The target, a phage protein: MAYSYEVVRPFVDAEDNKPYEVGDIYPTDITDERITQLLHADNRYNKQYIKLVVDSKNTKAELIEIAHKHGIEVSENDTKADILDTLEG

The starting antibody Fv: VH: EVQLQQSGAEIVRSGASVKLSCAASGFTYTNLLVHWVKQRPEQGLEWIGWISIGSGVTAYAPKFQGKATMTADTSSNTAYLQLSRLTSEDTAVYFCNGVVVEEGTILLDYWGQGTTLTVSS VL: DVLMTQTPLSLPVSLGDQASISCRSSQSYVNSKAEIALEWYLQKPGQSPKLLIYKNSDRASGVPDRFSGSGSGTDFTLKISRVEAEDLGVYYCFQVLDSYETFGGGTKLEIK

In silico complex, binder last:
């Protein structure tokens, strides 16, 4: 199961005090709450700071697992290609 | 009319806990974050944290971790602030605040009226 | 922990004067392309705070253009070009770092 986070909006990270710029790789060992704050824009200005990056090397089962970890709704009836499109936004 | 209505004043003994509420009404917007702010008598403002009413996701100021617990009830559009192991330092007015944001712009800024908490010995 | 230091603690002015309030953050935007998420609030006696400025320089709805915010790095300033009686109260700066928020200690604006 392989995924990464790419920075899509510059920010200074409140937890590690490190500046991040667009295109930087953000660490994957973060809490579910942090994922919601940075990926799903649950923050004061409703801004998305990171995006999820996945590819076709994952199996369909792995993509579904990645979706569940990130609170992204997918169906087992969706094709692998559809799930990839949903995860890549 | 959009409002944040806070619960009434509380007098609570040292060592006890209290749960304050902030009910949002009249909102047509989604994804409301409710921020809690403490103001001790004759003192400045301190940010406690925020909670997303829709998702229940929180962020806490380090000073308030372990002291404050925020929860929300989505069906009643109400945020709660629980304070534990109360001491005289918890005597303060507690405000709730919410902003309506669209595309990174703050459209509206709403504040509750404040709840006075007095901790007695 | 981010610390926000405001100066002065008290600022007496005459009506019509320009007032300038400073805020310094322990967390720097130096060498960052991040949008500056600094806000200014006014709390009048006996009232809840009210937003004046967000994103360093954007005025909230209904805020007169005599209020302006500026700054970069760690140093930020609120200016009031012509102080009016209704401007009395305590001014707070407020920094947002993605999800975490911190108030400054406050500056009391009072008429001489």
């Amino acid at each position: 199961m392989a995924y990464s986070y790419e920075v899509v909006r510059p920010f200074v990270d409140a937890e590690d005090n490190k500046p991040y710029e667009v295109g930087d790789i953000y660490p994957t060992d973060i809490t579910d709450e942090r994922i919601t704050q940075l990926l799903h824009a649950d923050n004061r200005y409703n801004k998305q700071y990171i995006k999820l990056v996945v590819d076709s090397k994952n199996t369909k089962a792995e993509l579904i697992e990645i979706a569940h970890k990130h609170g992204i709704e997918v169906s087992e009836n969706d094709t692998k290609a559809d799930i990839l499109d949903t995860l890549e936004g | 009319e959009v409002q944040l209505q806070q619960s009434g004043a509380e007098i609570v003994r040292s060592g006890a806990s209290v749960k304050l509420s902030c009910a949002a009404s009249g909102f047509t917007y989604t994804n409301l974050l409710v921020h809690w702010v403490k103001q001790r008598p004759e003192q400045g403002l301190e940010w406690i944290g925020w909670i997303s009413i829709g998702s229940g996701v929180t962020a806490y100021a380090p000073k308030f971790q372990g002291k404050a617990t925020m929860t929300a009830d989505t069906s009643s559009n109400t945020a709660y602030l629980q304070l534990s192991r109360l001491t005289s330092e918890d005597t303060a007015v507690y405000f709730c605040n919410g902003v309506v944001v669209e595309e990174g712009t703050i459209l509206l800024d709403y504040w509750g009226q404040g709840t006075t908490l007095t901790v007695s010995s | 922990d981010v610390l926000m230091t405001q100066t002065p603690l008290s600022l007496p002015v005459s009506l019509g004067d320009q007032a300038s309030i400073s805020c310094r953050s322990s967390q720097s935007y130096v060498n960052s392309k991040a949008e500056i998420a600094l806000e200014w609030y006014l709390q009048k006696p006996g009232q809840s705070p009210k937003l004046l400025i967000y994103k360093n320089s954007d005025r909230a709805s209904g805020v007169p253009d005599r209020f302006s915010g500026s700054g970069s790095g760690t140093d930020f300033t609120l200016k009031i070009s012509r102080v009016e009686a209704e401007d009395l109260g305590v001014y707070y700066c407020f920094q947002v770092l993605d999800s975490y928020e911190t108030f400054g200690g406050g500056t009391k604006l009072e008429i001489k």

Numbering is sequential along each chain. Binder residues carry HC or LC for the heavy or light chain, and unprefixed residues are the target's. All structures and effects here are model predictions, untested by experiment.

The site comprised the D42–Y49 loop, the E33–L38 helix and the stretch from P10 to E21. R44 lay between the antibody chains, paired with LC E39 and LC E101, while CDR-H3 and the light chain flanked Y45. CDR-H2 met the helix, CDR-L1 ran along P10–V12, and CDR-L3 reached from A14 to the helix.

## HC L33F/LC E39A

Under HC L33F/LC E39A, the predicted interface became far weaker. In the parent, the best design so far, HC L33 rested on N43, while LC E39 formed a salt bridge with R44 and a hydrogen bond with Y45. The mutant could not be placed reliably. Losing the carboxylate was a plausible cause, but so was crowding by phenylalanine.

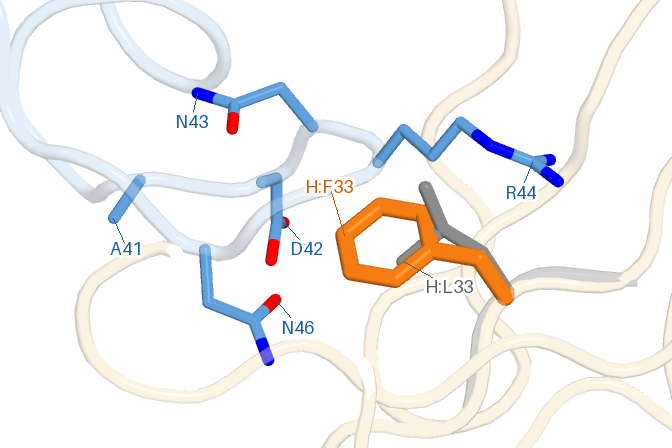
HC L33F laid onto the parent's pose near A41–R44 and N46, with the old side chain gray, the new one orange and target residues blue. Only one of the repeated predictions is pictured each time, with dashes for its possible hydrogen bonds; the text follows the consensus of the predictions, so the two can differ.

## HC G104T/LC L97Q

HC G104T/LC L97Q gave a predicted gain in affinity and became the parent. LC Q97 kept leucine's packing against V12 and A14 and added a hydrogen bond to the V12 backbone, which a hydrocarbon side chain cannot offer. HC T104 only grazed Y45, so glutamine seemed the likelier contributor, though neither was tried alone.

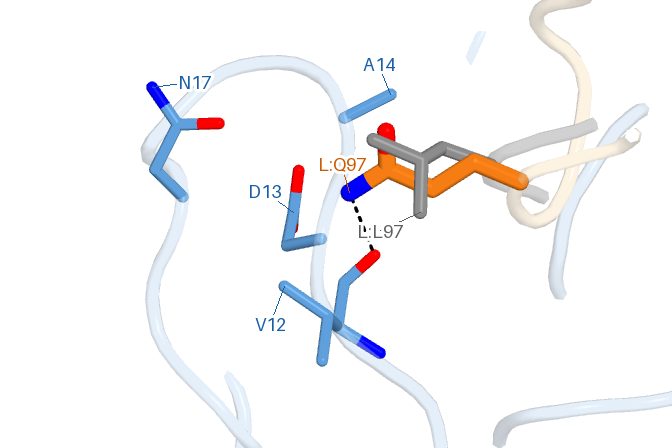
LC L97Q beside V12, D13, A14 and N17.

## HC V34A/LC S99V

On this prediction, HC V34A/LC S99V made binding stronger, and both replacements were kept. LC V99 gave up serine's hydrogen bond to Q37 but still lay against it, suggesting that nonpolar contact sufficed there. HC 34 had no lasting contact before or after, so any effect was presumably indirect. HC W50 also shifted from Q37 to D42.

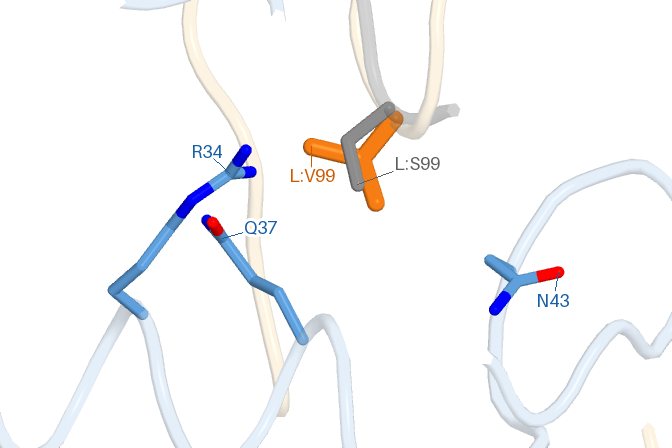
LC S99V with R34, Q37 and N43.

## HC N31I/LC D98S

Adding HC N31I/LC D98S was predicted to weaken binding greatly, and no dependable pose emerged. HC N31 had made no steady contact. LC D98, however, had paired with R34 and hydrogen-bonded to the A14 backbone, so its carboxylate may have anchored the loop despite the nearby negative charge of D13.

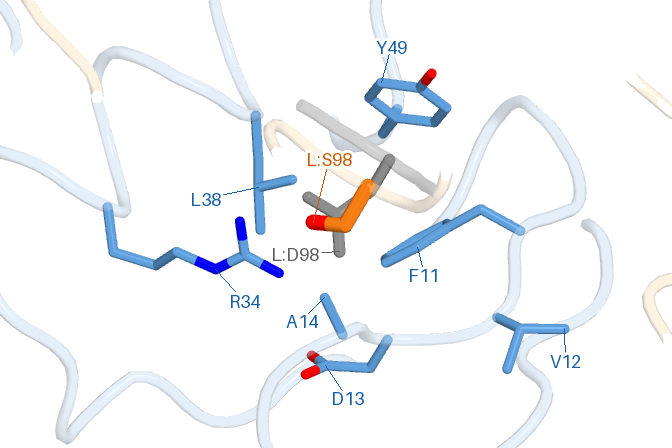
LC D98S laid onto the parent's pose among F11–A14, R34, L38 and Y49.

## LC Q27L/D98S

According to the prediction, LC Q27L/D98S bound worse than the parent. LC L27 settled against V12, which glutamine had only brushed. LC S98 touched F11 and Y49 but lost the R34 salt bridge and the A14 hydrogen bond. Both mutants carrying this serine fell back, which pointed to a need for the aspartate.

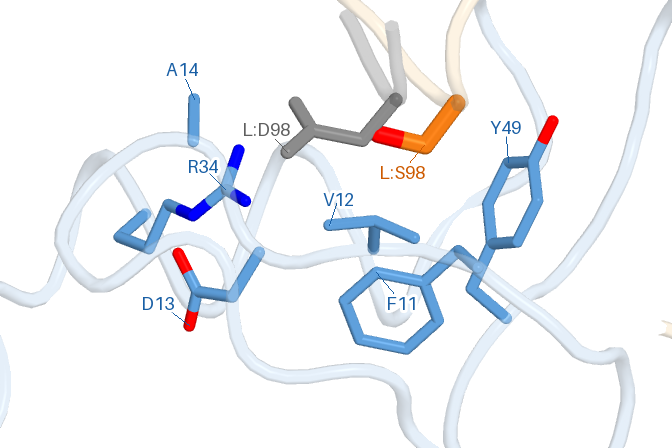
LC D98S with F11–A14, R34 and Y49.

## HC V57L/LC Y100K

With HC V57L/LC Y100K, the binder was expected to bind far less tightly. HC L57 extended valine's contact with T36 to Q37 and D42, and LC K100 lay against A14 as tyrosine had. The contacts did not explain the loss.

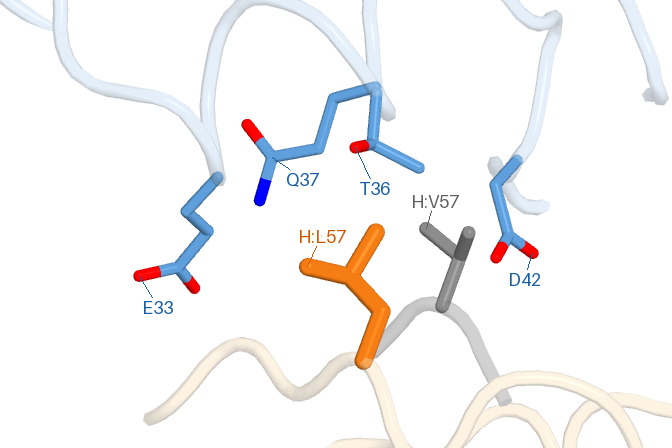
HC V57L near E33, T36, Q37 and D42.

## HC N31D/LC S32L

Under HC N31D/LC S32L, the modelled interface was about as strong as before, and the parent stayed. HC 31 remained out of steady contact, and LC L32 lost only serine's glancing approach to E21. Both side chains were probably too peripheral to matter.

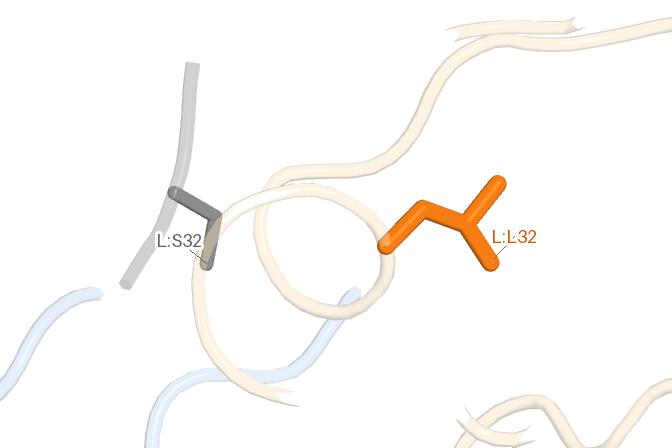
LC S32L with the parent laid onto the new pose and no target residue close enough to draw.

## HC N31Q/LC Q27R

HC N31Q/LC Q27R left predicted affinity about level and was not kept. The longer HC Q31 just reached D42 and N46, and LC R27 turned a faint contact with N17 into a hydrogen bond. At the rim, such a bond may do little more than replace one to water.

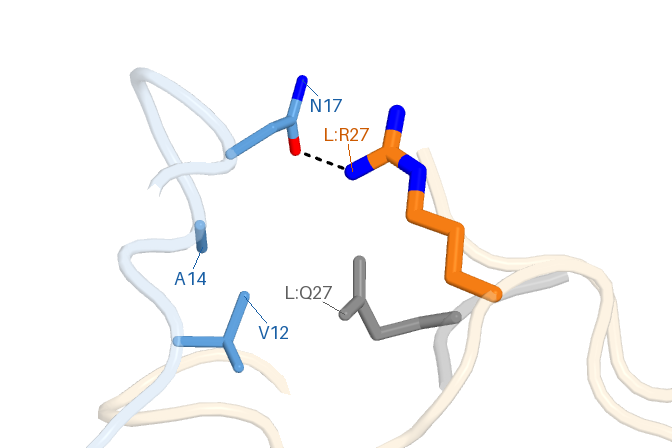
LC Q27R beside V12, A14 and N17.

## HC T58H

On this prediction, HC T58H strengthened binding, and it was carried forward. Like threonine, histidine hydrogen-bonded to E33 while its backbone bonded to Q37. The gain belonged to this replacement alone, but those unchanged contacts did not explain it. The imidazole may simply have fitted better beside the helix.

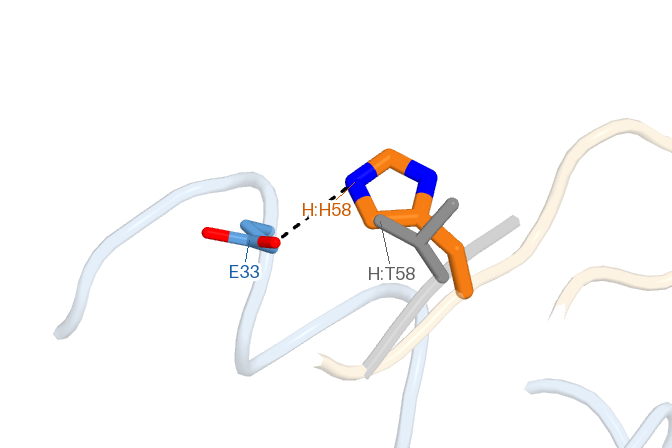
HC T58H next to E33.

## HC N31L/LC F94Q

Adding HC N31L/LC F94Q was expected to make binding much weaker, and the complex could not be modelled with confidence. HC N31 had only skimmed D42, whereas LC F94 had lain against R44. An aromatic ring suits arginine's flat guanidinium, so its loss was a reasonable suspect, although a hydrophobic residue at HC 31 had also accompanied an earlier collapse.

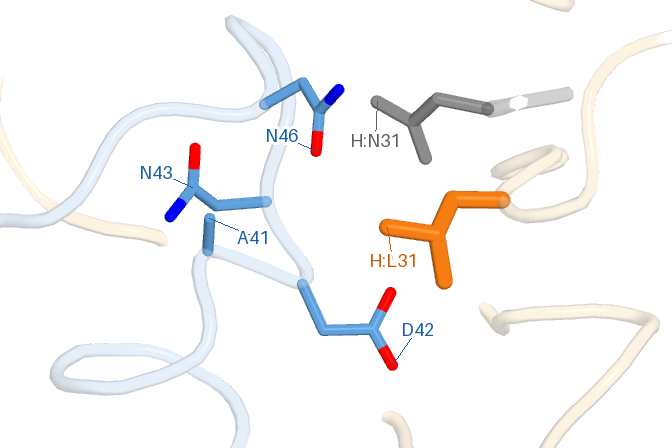
HC N31L near A41, D42, N43 and N46.

## HC V101L/I106E

According to the prediction, HC V101L/I106E bound better than the parent, which it replaced. HC L101 kept valine's Y45 contact and backbone hydrogen bond to N46, and its longer side chain also packed against N46. HC E106 gave up isoleucine's contact with Y45, but HC L107 now met that ring and HC S52 bonded to D42. The benefit may have come from repacking the loop as a whole.

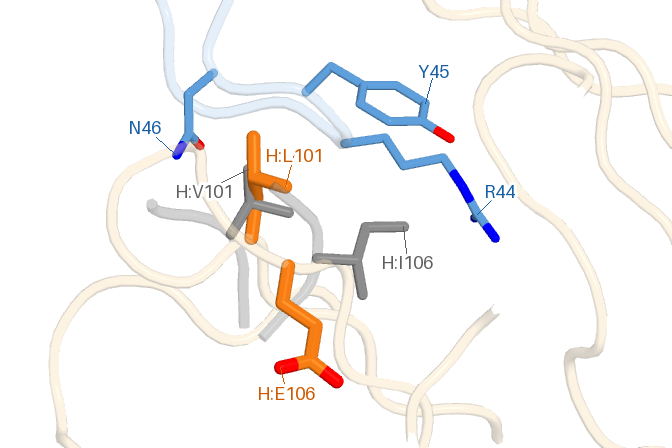
HC V101L/I106E with R44, Y45 and N46.

## HC L107A

With HC L107A, the binder was expected to hold far less tightly. Alanine could not reach Y45 as leucine had, and the packing of HC L101 on N46 and the bond from LC Q97 to V12 also disappeared. This single replacement suggested that leucine's bulk both covered the tyrosine and braced the surrounding interface.

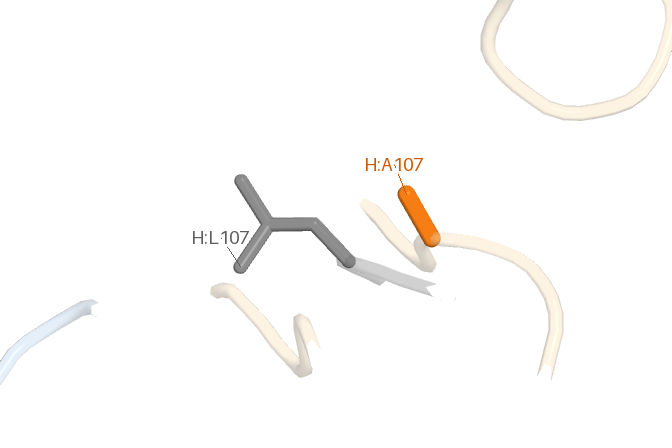
HC L107A with the parent laid onto the new pose and no target residue within drawing range.

## HC T105K/LC A37S

Under HC T105K/LC A37S, the predicted interface grew neither appreciably stronger nor weaker, so the parent stood. HC 105 made no lasting contact as either residue, leaving the new charge without a target partner. LC S37 sat against Y45 much as alanine had.

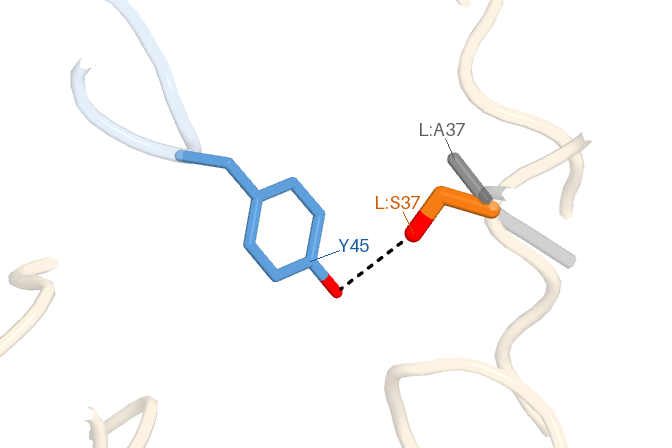
LC A37S beside Y45.

## HC L33R/LC Q27R

HC L33R/LC Q27R brought a large predicted loss of affinity. HC R33 gained a salt bridge to D42 and hydrogen bonds to N46 and the N43 backbone, but gave up leucine's packing on R44. LC R27 lost touch with N17, and LC K33 came away from P10 and E21. Since LC Q27R had been tolerated earlier, suspicion fell on HC R33, whose new bonds may not have repaid burying a positive charge near R44.

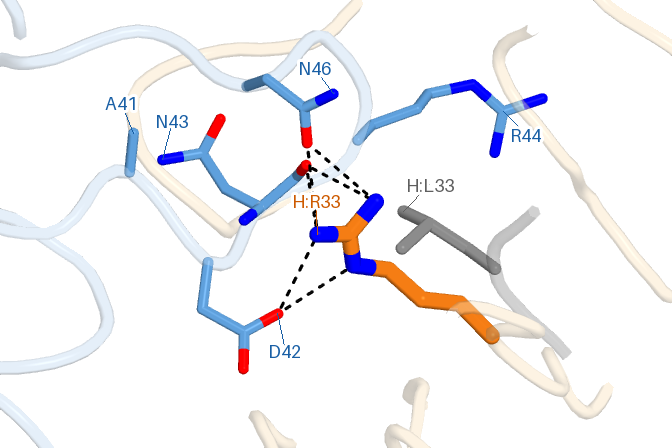
HC L33R among A41–R44 and N46.

## HC V99E/LC E101D

On this prediction, HC V99E/LC E101D made binding far weaker, with no trustworthy pose. Both parent residues had met R44, HC V99 by packing and LC E101 by a salt bridge. An extra carboxylate may have overloaded an already acidic pocket, or the shorter aspartate may have fallen short of the arginine.

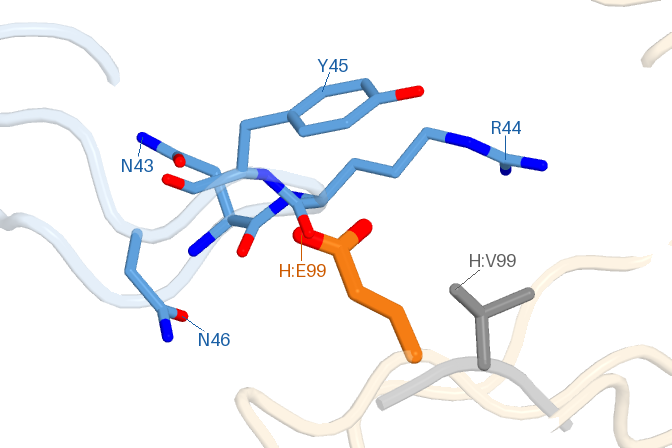
HC V99E laid onto the parent's pose near N43–N46.

## HC V57L/LC Y100G

Adding HC V57L/LC Y100G was predicted to weaken binding sharply and left the pose uncertain. HC V57 had rested on T36, while LC Y100 had covered A14 and E15 and hydrogen-bonded to the latter. Glycine removed that side chain and may have loosened the loop. As before, HC V57L came with loss of the tyrosine, so their effects could not be separated.

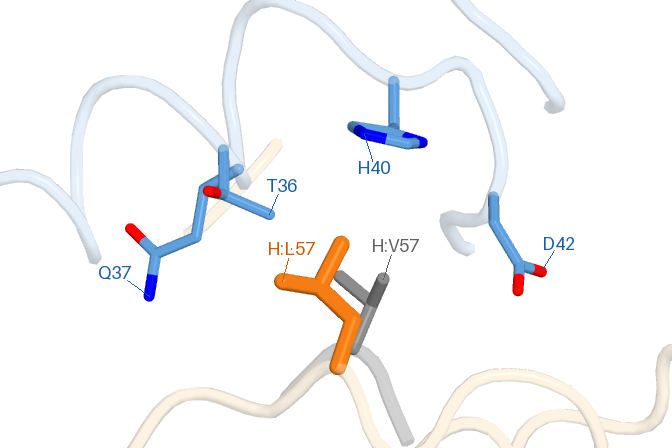
HC V57L laid onto the parent's pose near T36, Q37, H40 and D42.

## HC H58T/L101V

According to the prediction, the double reversion HC H58T/L101V bound far worse than the parent. HC T58 made hydrogen bonds to E33 that histidine lacked in this parent. HC V101, however, kept only Y45, losing both packing and backbone bonding to N46. This was consistent with a role for leucine's reach, though undoing the histidine probably contributed too.

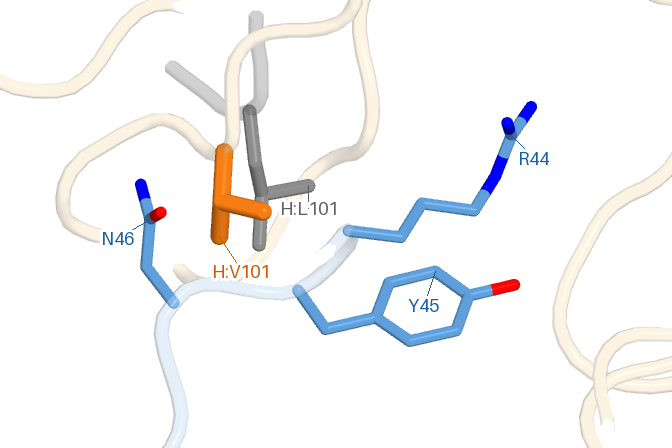
HC L101V with R44, Y45 and N46.

## LC A37S

With LC A37S alone, the binder was expected to bind about as tightly, and the replacement was not kept. Serine and alanine both lay against Y45, suggesting room for a hydroxyl but no reward for it.

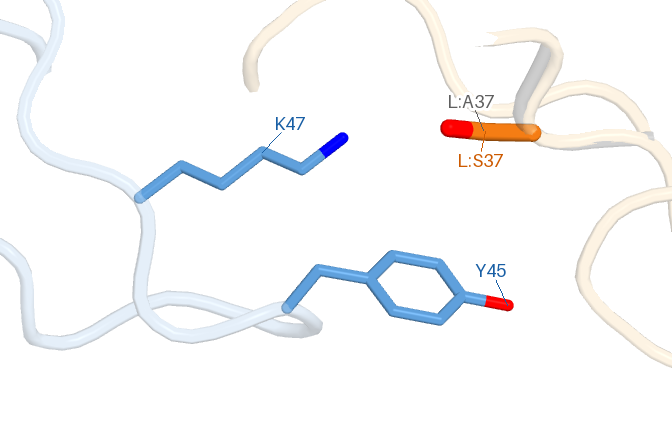
LC A37S near Y45 and K47.

## The resulting design

The best design carried HC V34A/T58H/V101L/G104T/I106E and LC L97Q/S99V. It had a confidently modelled interface and was predicted to bind far better than the start.

Its sequence: VH: EVQLQQSGAEIVRSGASVKLSCAASGFTYTNLLAHWVKQRPEQGLEWIGWISIGSGVHAYAPKFQGKATMTADTSSNTAYLQLSRLTSEDTAVYFCNGVVLEETTELLDYWGQGTTLTVSS VL: DVLMTQTPLSLPVSLGDQASISCRSSQSYVNSKAEIALEWYLQKPGQSPKLLIYKNSDRASGVPDRFSGSGSGTDFTLKISRVEAEDLGVYYCFQVQDVYETFGGGTKLEIK

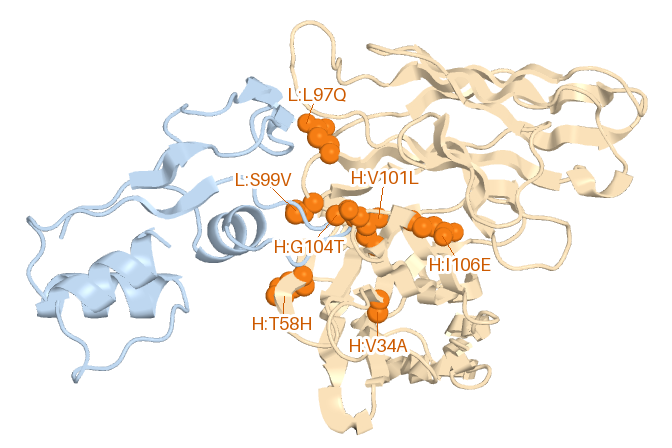
The final complex, with the target pale blue, the binder pale orange and side chains that differ from the start as orange spheres.

The predictions favored an intact pocket around R44, with glutamates at LC 39 and LC 101, hydrogen bonds from HC H35 and LC Y41, and nonpolar walls from HC L33, HC V99 and LC F94. The evidence there came from contacts and paired replacements. Over Y45 and N46 they favored leucines at HC 107 and, less directly shown, HC 101. Along the helix they preferred histidine at HC 58. In CDR-L3, the favored combination was LC Q97 for the target's backbone, LC D98 for R34, LC V99 against Q37 and LC Y100 over A14 and E15.

The predictions argued against adding or removing charge around R44, shrinking the CDR-H3 leucines, dropping the LC D98 carboxylate, or enlarging HC V57 while replacing LC Y100. Extra contacts at the rim brought no evident benefit, so the better prospect lay in a close fit around R44 and Y45.